The target is L-2-amino-thiazoline-4-carboxylic acid hydrolase from Eubacteriales, or possibly one domain of it.

Target sequence: MNRGRKIALSEEQIQRAEKAKEKILADMISEQEQRLSPTQFKTAQTGILPRLAWYLALTEHGASSEEALKQIWEDLIGSVGAKKRFASFCGSIPGGFSLFRKIFYQALQSDLWDNQFYQNDSQGLCFHTTRCLYKDLADYYHCPEVAVLFCKVDHVMFDNLKHIRFERSQTLGEGGSLCDFHYYKQ

The starting binder is an 88-residue minibinder with three helices.

Starting binder sequence: MAAGFSLEFLIELKRELKRLKAYIERKIAKLDRSSSSSRSRRRRRRGGGRSSRRDSRRLLRRLRRLRRKVDDMLELVDNMIRNNSDSF

Backbone model:
Amino acid sequence: MNRGRKIALSEEQIQRAEKAKEKILADMISEQEQRLSPTQFKTAQTGILPRLAWYLALTEHGASSEEALKQIWEDLIGSVGAKKRFASFCGSIPGGFSLFRKIFYQALQSDLWDNQFYQNDSQGLCFHTTRCLYKDLADYYHCPEVAVLFCKVDHVMFDNLKHIRFERSQTLGEGGSLCDFHYYKQ
Amino acid sequence: MAAGFSLEFLIELKRELKRLKAYIERKIAKLDRSSSSSRSRRRRRRGGGRSSRRDSRRLLRRLRRLRRKVDDMLELVDNMIRNNSDSF
């Protein structure tokens, strides 16, 4: 929980928040197991709900929203290291866009999202996301501000790649009507 | 919004990386065979043979570097499969 970042809470407040997180998360897991598909639930259980629960626990035990979001952000950027290494690998090698596109397109065939592809070829992978489980669960638990972080972390993974250019102008989590993902060979 | 990759997907990624590695190794072997030919050491024209050998050595170095990158990525994928996690 405490990833070495300073927060304006006492150790006792942090311990209470940690205990509260366990209870909040258990309730969330029990509820969502009955609502979500197996694929959705696996991702929710490991990647979404723990962060929503921690955000709620922190804010209920004395953290400001800004302080809590900072804690969630640090946890989130620390957790995407392997994905960033994969994207960087693909972006650093000749023919890497083709590997990236093939693999990422397969990963996107999931009920975590509703995706509408309008380019999927040697030059680009471009699609709109019109439904996103990350956004949906953040809304369900009244934490839409956490969804913003799930969107922002995409830039940690996909910006500044040598042979892949990532562009996106809006996202569902940031208040847009869709997410407009564009990955181009360069 | 980039989701983690499932265990099934990590296995497929591993297969694709192994295919890439096999392709790289075939290219390396082909270049090694060409450079070891006795005829490649006896040039018919000055300059042409030396330029071709320098081009082949540069390509060979690039392929070996790429092989190392693929090996590093295979190690990462194997670790993720062993841990059976969505941290990817």
């Amino acid at each position: 929980m405490n990833r070495g970042r300073k927060i304006a809470l006492s150790e006792e407040q942090i311990q209470r928040a940690e205990k509260a997180k366990e209870k909040i998360l258990a309730d969330m897991i029990s509820e969502q197991e009955q609502r979500l598909s197996p694929t959705q639930f696996k991702t929710a259980q490991t990647g979404i709900l723990p962060r929503l629960a921690w955000y709620l626990a922190l804010t209920e035990h004395g953290a400001s929203s800004e302080e809590a979001l900072k804690q969630i952000w640090e946890d989130l950027i620390g957790s995407v290291g392997a994905k960033k290494r994969f994207a960087s690998f693909c972006g650093s090698i000749p023919g890497g866009f083709s590997l990236f596109r093939k693999i990422f397109y397969q990963a996107l065939q999931s009920d975590l999202w509703d995706n509408q592809f309008y380019q999927n070829d040697s030059q680009g992978l471009c699609f709109h996301t019109t439904r996103c489980l990350y956004k949906d669960l953040a809304d369900y638990y009244h934490c839409p501000e956490v969804a913003v972080l799930f969107c922002k972390v995409d830039h940690v993974m996909f910006d500044n790649l040598k042979h892949i250019r990532f562009e996106r102008s809006q996202t569902l989590g940031e208040g847009g009507s869709l997410c407009d993902f564009h990955y181009y060979k360069q | 919004m980039a989701a983690g990759f499932s265990l099934e997907f990590l296995i497929e990624l591993k297969r694709e990386l192994k295919r890439l590695k096999a392709y790289i190794e075939r290219k390396i072997a082909k270049l090694d065979r060409s450079s070891s030919s006795s005829r490649s050491r006896r040039r018919r024209r000055r300059g042409g043979g030396r330029s071709s050998r320098r081009d082949s050595r540069r390509l060979l170095r690039r392929l070996r570097r790429l092989r190392r990158k693929v090996d590093d990525m295979l190690e990462l994928v194997d670790n993720m499969i062993r841990n059976n996690s969505d941290s990817f």

Nothing here has been tested at the bench: the structures and the effects on binding are all computed.

In the starting model, the binder lays its first and third helices against a largely helical face of the target, while its N-terminal loop reaches toward the target's K83 and D154. On helix 1, F9 and L13 meet the target's I103, L17 meets F89, and E16 forms a salt bridge with K102. R19 sits near that same lysine, like charge facing like. On helix 3, K69, V70 and M73 cover F89, and L76 rests on A82 and R85. Helix 2 stays away from the interface.

The first step combines E12R, R19S and K69N, two on helix 1 and one on helix 3. Together they are predicted to render the binder less sticky toward the target, so the baseline stays. R12 gains a firmer contact with the target's Q106, S19 takes a positive charge away from K102, and N69 still touches F89 as K69 did. These contacts don't explain the loss.

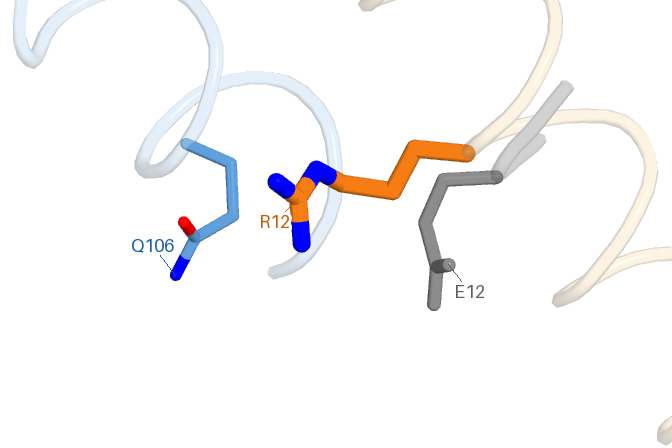
E12R beside the target's Q106, with the old side chain in gray, the new one in orange and the target residue in blue. In every panel, a dashed line is a polar contact in that particular model; the text counts only contacts that most of the models share.

The next step makes three swaps: A3V in the N-terminal loop, M73T on helix 3 and F88I at the C-terminus. Predicted affinity decreases relative to the baseline, which is kept. V3 makes fuller contact with the target's F104 and W113, and I88 reaches Y134, but T73 keeps only a light touch on F86 and F89, where M73 lay firmly. A plausible reason is that threonine is too short and polar to replace methionine between two aromatic rings. E16 also loses its salt bridge with K102, so the blame can't be assigned to one swap.

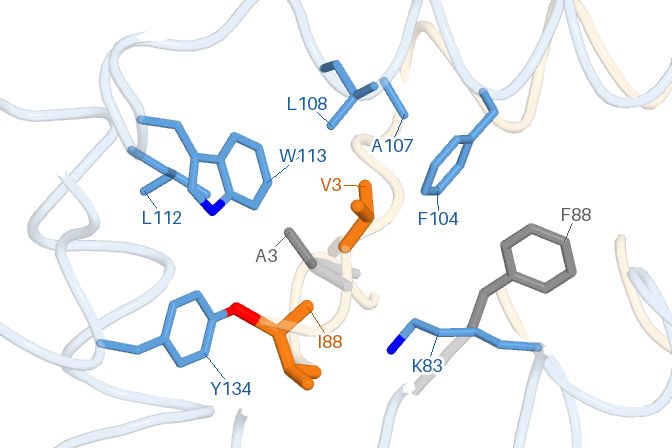
A3V and F88I near the target's K83, F104, W113 and Y134.

Now come A2M in the loop, and E12Y and L13M on helix 1. When the three are modeled together, the complex is predicted to be stabilized, and this version becomes the baseline. A2 had touched M157; M2 instead reaches the target's F104, L108 and F158, keeping a backbone hydrogen bond to D154. Y12 gains I103 and Q106, which E12 scarcely met, while M13 holds the same F86 and I103 as L13. The gain probably reflects added nonpolar and aromatic surface, though the shares of the three can't be separated.

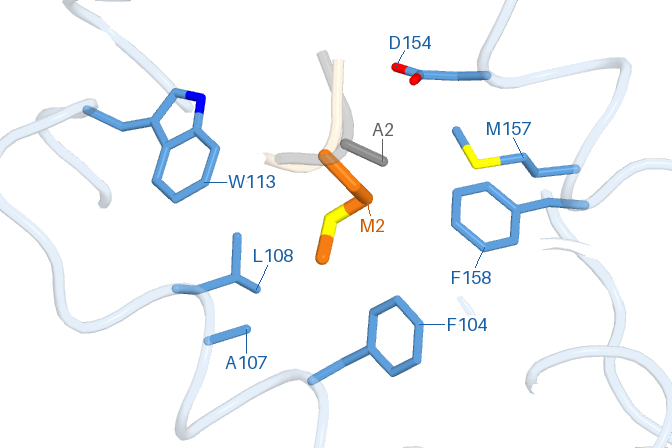
A2M among target residues including F104, L108, D154 and F158.

The following step tries Y12P and E16K on helix 1 with L76Y on helix 3. After these swaps, the predicted affinity for the target is lower, and the baseline holds. P12 loses both I103 and Q106, and K16 gives up the salt bridge with the target's K102. Y76 still covers A82 and R85, and its side chain adds a hydrogen bond to the backbone of A82. Proline, which fits poorly within a helix and lacks tyrosine's ring, may be part of the problem.

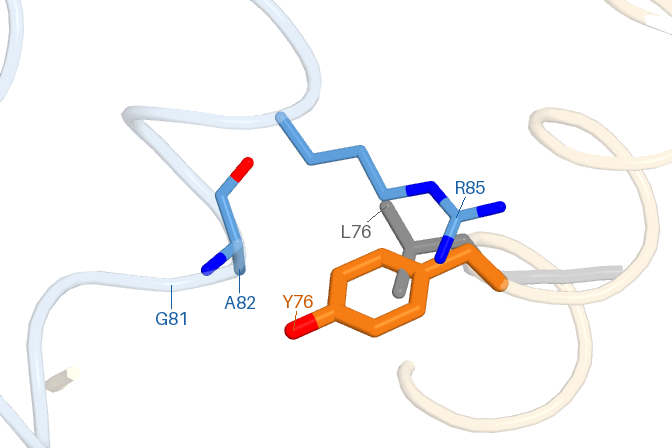
L76Y beside the target's G81, A82 and R85.

Y12N and E16K are then combined with L17Y, all on helix 1. Relative to the baseline, they are predicted to make the interaction with the target much weaker, and they are not carried forward. Before the swaps, Y12 touches I103 and Q106, E16 pairs with K102, and L17 sits on F89. Afterward the model finds no dependable placement for the binder, so there are no new contacts to interpret. Putting a positive charge near K102 may contribute, but nothing here isolates it.

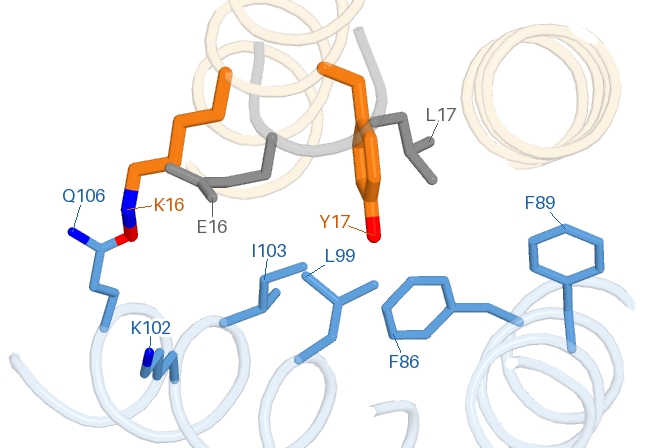
L17Y and E16K near target residues including F86, F89, L99 and K102.

Next are L20M on helix 1, with L63Y and L76F on helix 3. The trio is predicted to render the binder stickier toward the target, and it becomes the baseline. L20 sat on the target's F89; M20 reaches I93 and L99 instead. F76 keeps L76's contacts with A82 and R85, and position 63 touches nothing before or after. The larger nonpolar side chains at 20 and 76 may fill the interface better, though M2 loses its backbone hydrogen bond to D154.

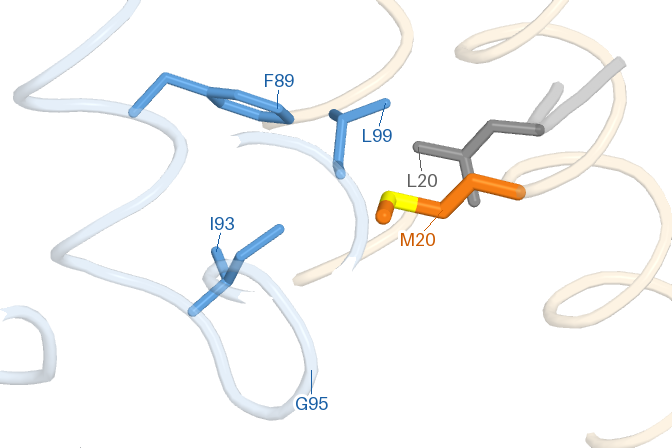
L20M near the target's F89, I93, G95 and L99.

F9L, on helix 1, is modeled alone. Predicted affinity increases relative to the baseline, so L9 is carried forward. F9 rested on the target's I103 and A107; L9 keeps both and adds Q106. Nearby, Y12 now reaches K102 and L17 reaches L99. Leucine's smaller side chain perhaps lets this stretch of helix settle closer, and here the gain does belong to a single swap.

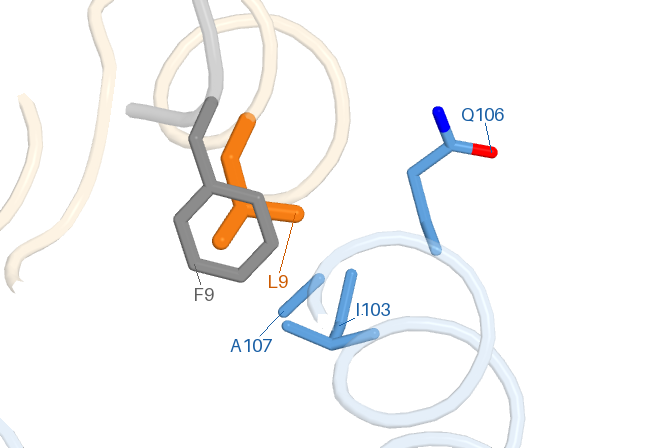
F9L beside the target's I103, Q106 and A107.

The next step pairs M1S and A3V in the loop with R62Y on helix 3. When they are modeled, the complex is predicted to be essentially unaffected, and the baseline stays. S1 loses M1's backbone hydrogen bond to D154, and V3 loses light contacts around K83 and W113, while Y62 only grazes the target's P94. The lost contacts were perhaps too slight to matter much.

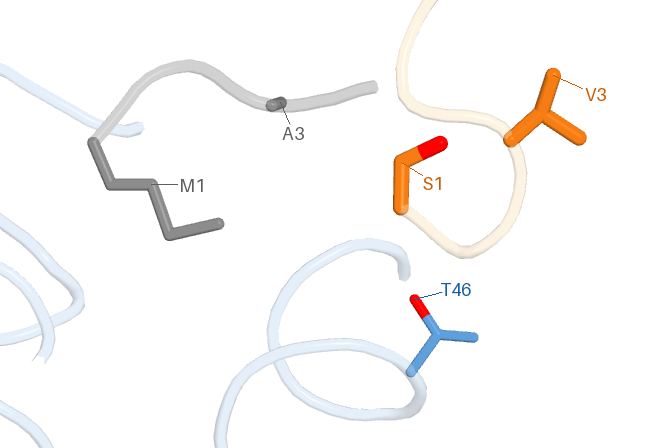
M1S and A3V near the target's T46, with the old binder laid onto the new pose.

R45A, on helix 2, stands alone. After it, the predicted affinity is about the same, and the baseline is kept. Neither the arginine nor the alanine meets the target, which is probably why so large a change in charge and size counts for little. M20's contact with F89 does drop out of the model.

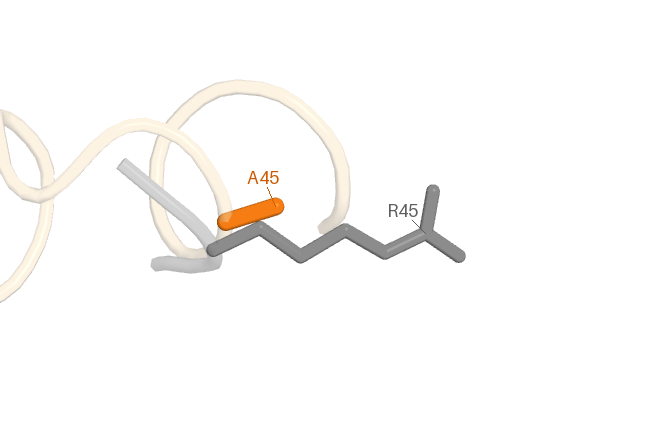
R45A, with no target residue close enough to be drawn.

Then M2D in the loop is joined by E16G and L17E on helix 1. Relative to the baseline, the set is predicted to make the interaction with the target weaker, and it is set aside. D2 loses K83, F104 and A107, keeping only a slight touch on S79. G16 gives up the salt bridge with K102, and E17 holds F89 but not L99. Placing acids where M2 and L17 met nonpolar surface likely costs binding, although the three effects are mixed.

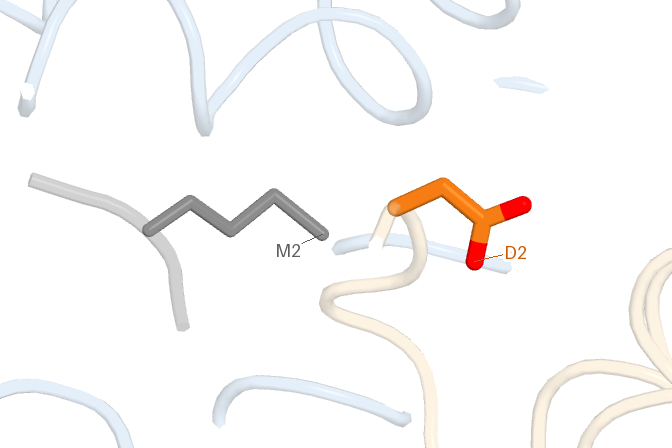
M2D, with the old binder laid onto the new pose and no target residue close enough to be drawn.

R62Y returns by itself on helix 3. It is predicted to render the binder no more or less sticky toward the target, so the baseline is unchanged. R62 had no lasting contact, and Y62 merely brushes the target's P94. An aromatic ring at the rim probably has too little to lie against.

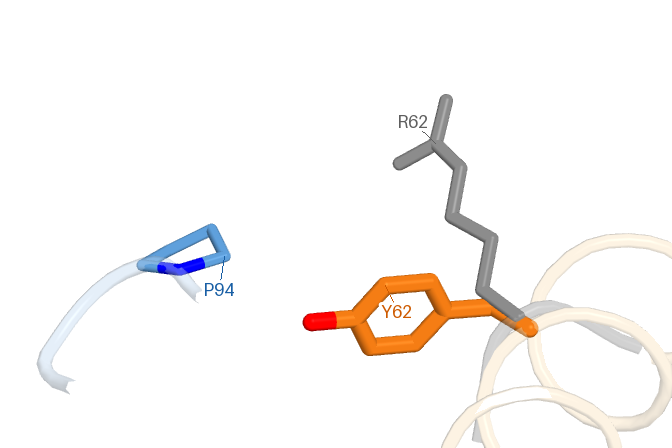
R62Y near the target's P94.

E16A and L17I on helix 1 come with S38G on helix 2. Predicted affinity roughly matches the baseline, which stays. A16 loses the salt bridge with K102 and only grazes L99; I17 touches F86 and L99 lightly, without L17's firm hold on F89. Position 38 is clear of the target. The salt bridge may be worth little on balance, since its loss isn't clearly felt here.

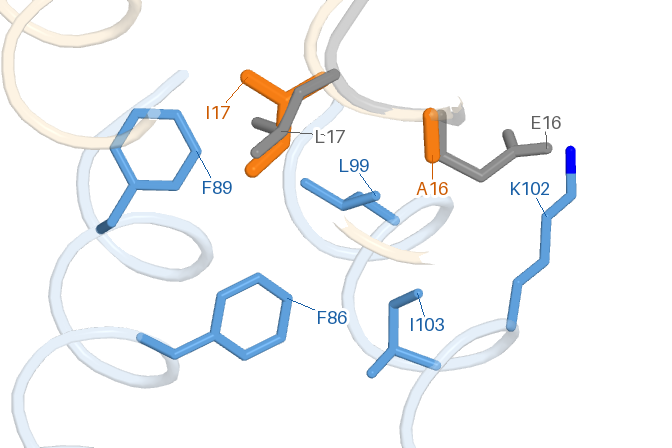
E16A and L17I near the target's F86, F89, L99, K102 and I103.

A3V is next combined with M20H and R26Q on helix 1. When the three are modeled, the complex is predicted to be about as stable as before, and the baseline stays. V3 now sits firmly against the target's F104, A107 and W113. H20 trades F89, I93 and L99 for G95, and position 26 makes no contact in either form. Nonpolar contact gained by V3 may offset what is lost at 20.

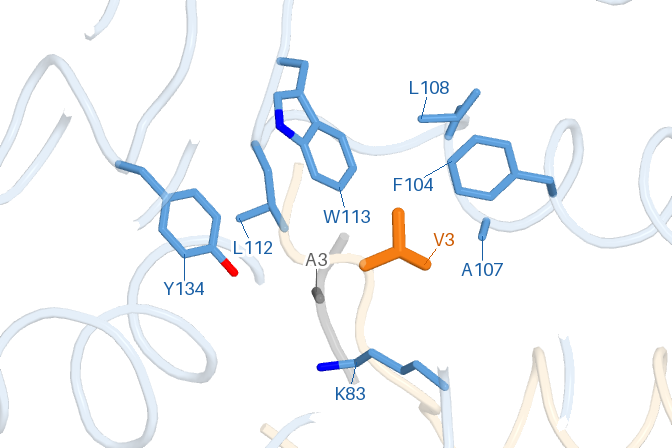
A3V among target residues including K83, F104, A107 and W113.

S6T is a lone swap in the loop. After it, the predicted affinity is about the same, and the baseline holds. Neither side chain touches the target in a lasting way, so one extra methyl group probably has nothing to act on.

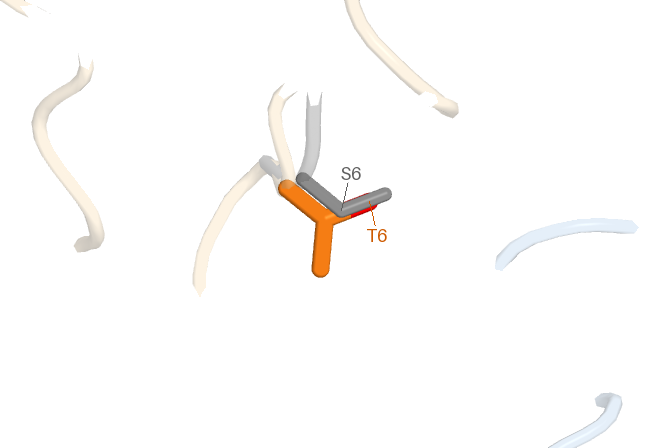
S6T, with no target residue close enough to be drawn.

F5Q in the loop is then made with V70I and M73V on helix 3. Relative to the baseline, the three are predicted to make the interaction with the target much weaker, and they are dropped. F5 lies against A82, K83 and F86; Q5 loses F86 and only skims the others. I70 keeps F89, but V73 keeps F89 alone, losing R85 and F86. Less nonpolar cover over F86 is a likely reason, with positions 5 and 73 both implicated.

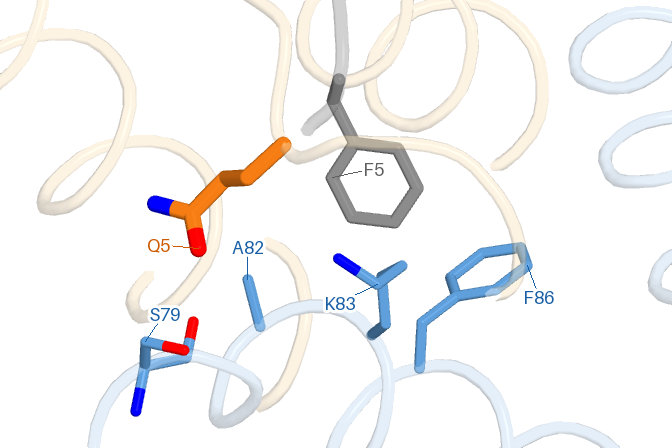
F5Q near the target's S79, A82, K83 and F86.

F5Q appears again, now with E16R on helix 1 and F76M on helix 3. The combination is predicted to render the binder less sticky toward the target, and the baseline is kept. Q5 holds only K83, while M76 retains A82 and R85. R16 touches L99 and I103 but replaces the salt bridge with a positive charge close to K102, a repulsion that may add to the loss.

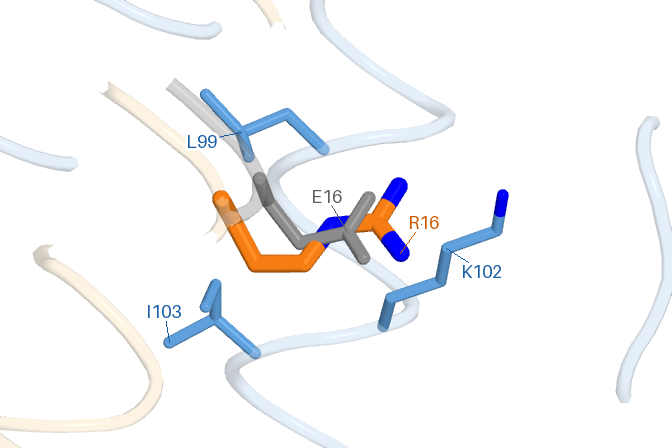
E16R beside the target's L99, K102 and I103.

F5E in the loop, E8V on helix 1 and K69F on helix 3 form the next step. Predicted affinity decreases greatly relative to the baseline, and the swaps are not adopted. E5 leaves A82, K83 and F86 for K42, V8 loses a faint touch on Q106, and F69 stays on F89 as K69 did. The whole binder shifts, and L9 loses I103 and Q106. An acid in place of F5's ring probably favors lysine over the nonpolar patch, though the swaps can't be untangled.

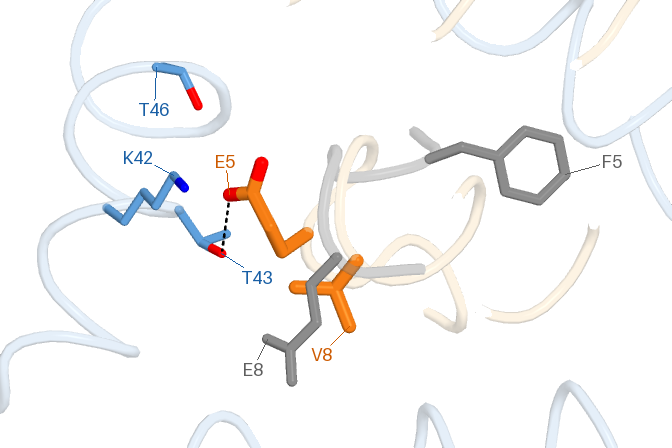
F5E and E8V near the target's K42, T43 and T46, with the old binder laid onto the new pose.

The best design overall is therefore the baseline that F9L produced. It carries A2M, F9L, E12Y, L13M, L20M, L63Y and L76F, and is predicted to bind far better than the start.

Final binder sequence: MMAGFSLELLIYMKRELKRMKAYIERKIAKLDRSSSSSRSRRRRRRGGGRSSRRDSRRLLRRYRRLRRKVDDMLEFVDNMIRNNSDSF

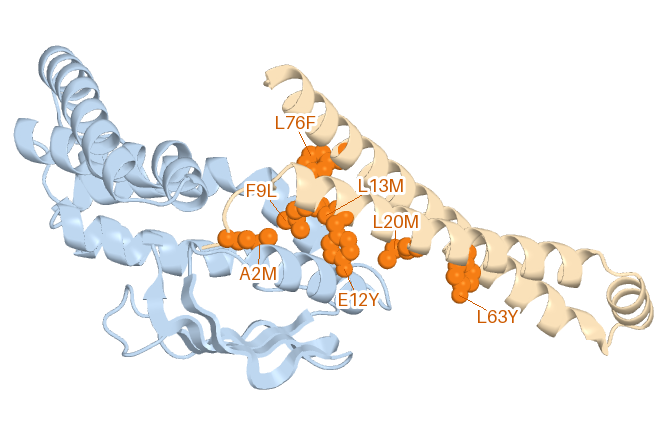
The whole final complex, with the target in pale blue, the binder in pale orange and the side chains that differ from the start as orange spheres.

What this target appears to want, as far as the predictions go, is a mostly nonpolar binder surface along helices 1 and 3, plus a loop that anchors near K83. They favor phenylalanine at 5, against A82, K83 and F86; glutamine and glutamate there appear only in weakened combinations. They favor methionine at 2, near F104 and A107, over aspartate. Leucine at 9 has the clearest support, having been tested alone. Tyrosine at 12 suits I103, Q106 and K102, whereas arginine, proline and asparagine all occur in weaker sets.

Around F89, the predictions favor leucine at 17, with isoleucine tolerated, and methionine at 73 rather than the shorter threonine or valine. Methionine at 20 came in with a gain, yet histidine is tolerated in one combination, so that preference is soft. At 76, phenylalanine covers A82 and R85 in the best design, but tyrosine and methionine keep those contacts too, and their sets can't settle the ranking. Near K102, lysine or arginine at 16 is best avoided; glutamate is a sensible choice, though alanine costs little in the one set that includes it. Changes at 6, 45 and 62, each tried alone, hardly matter, so effort is better spent on the side chains that face the target.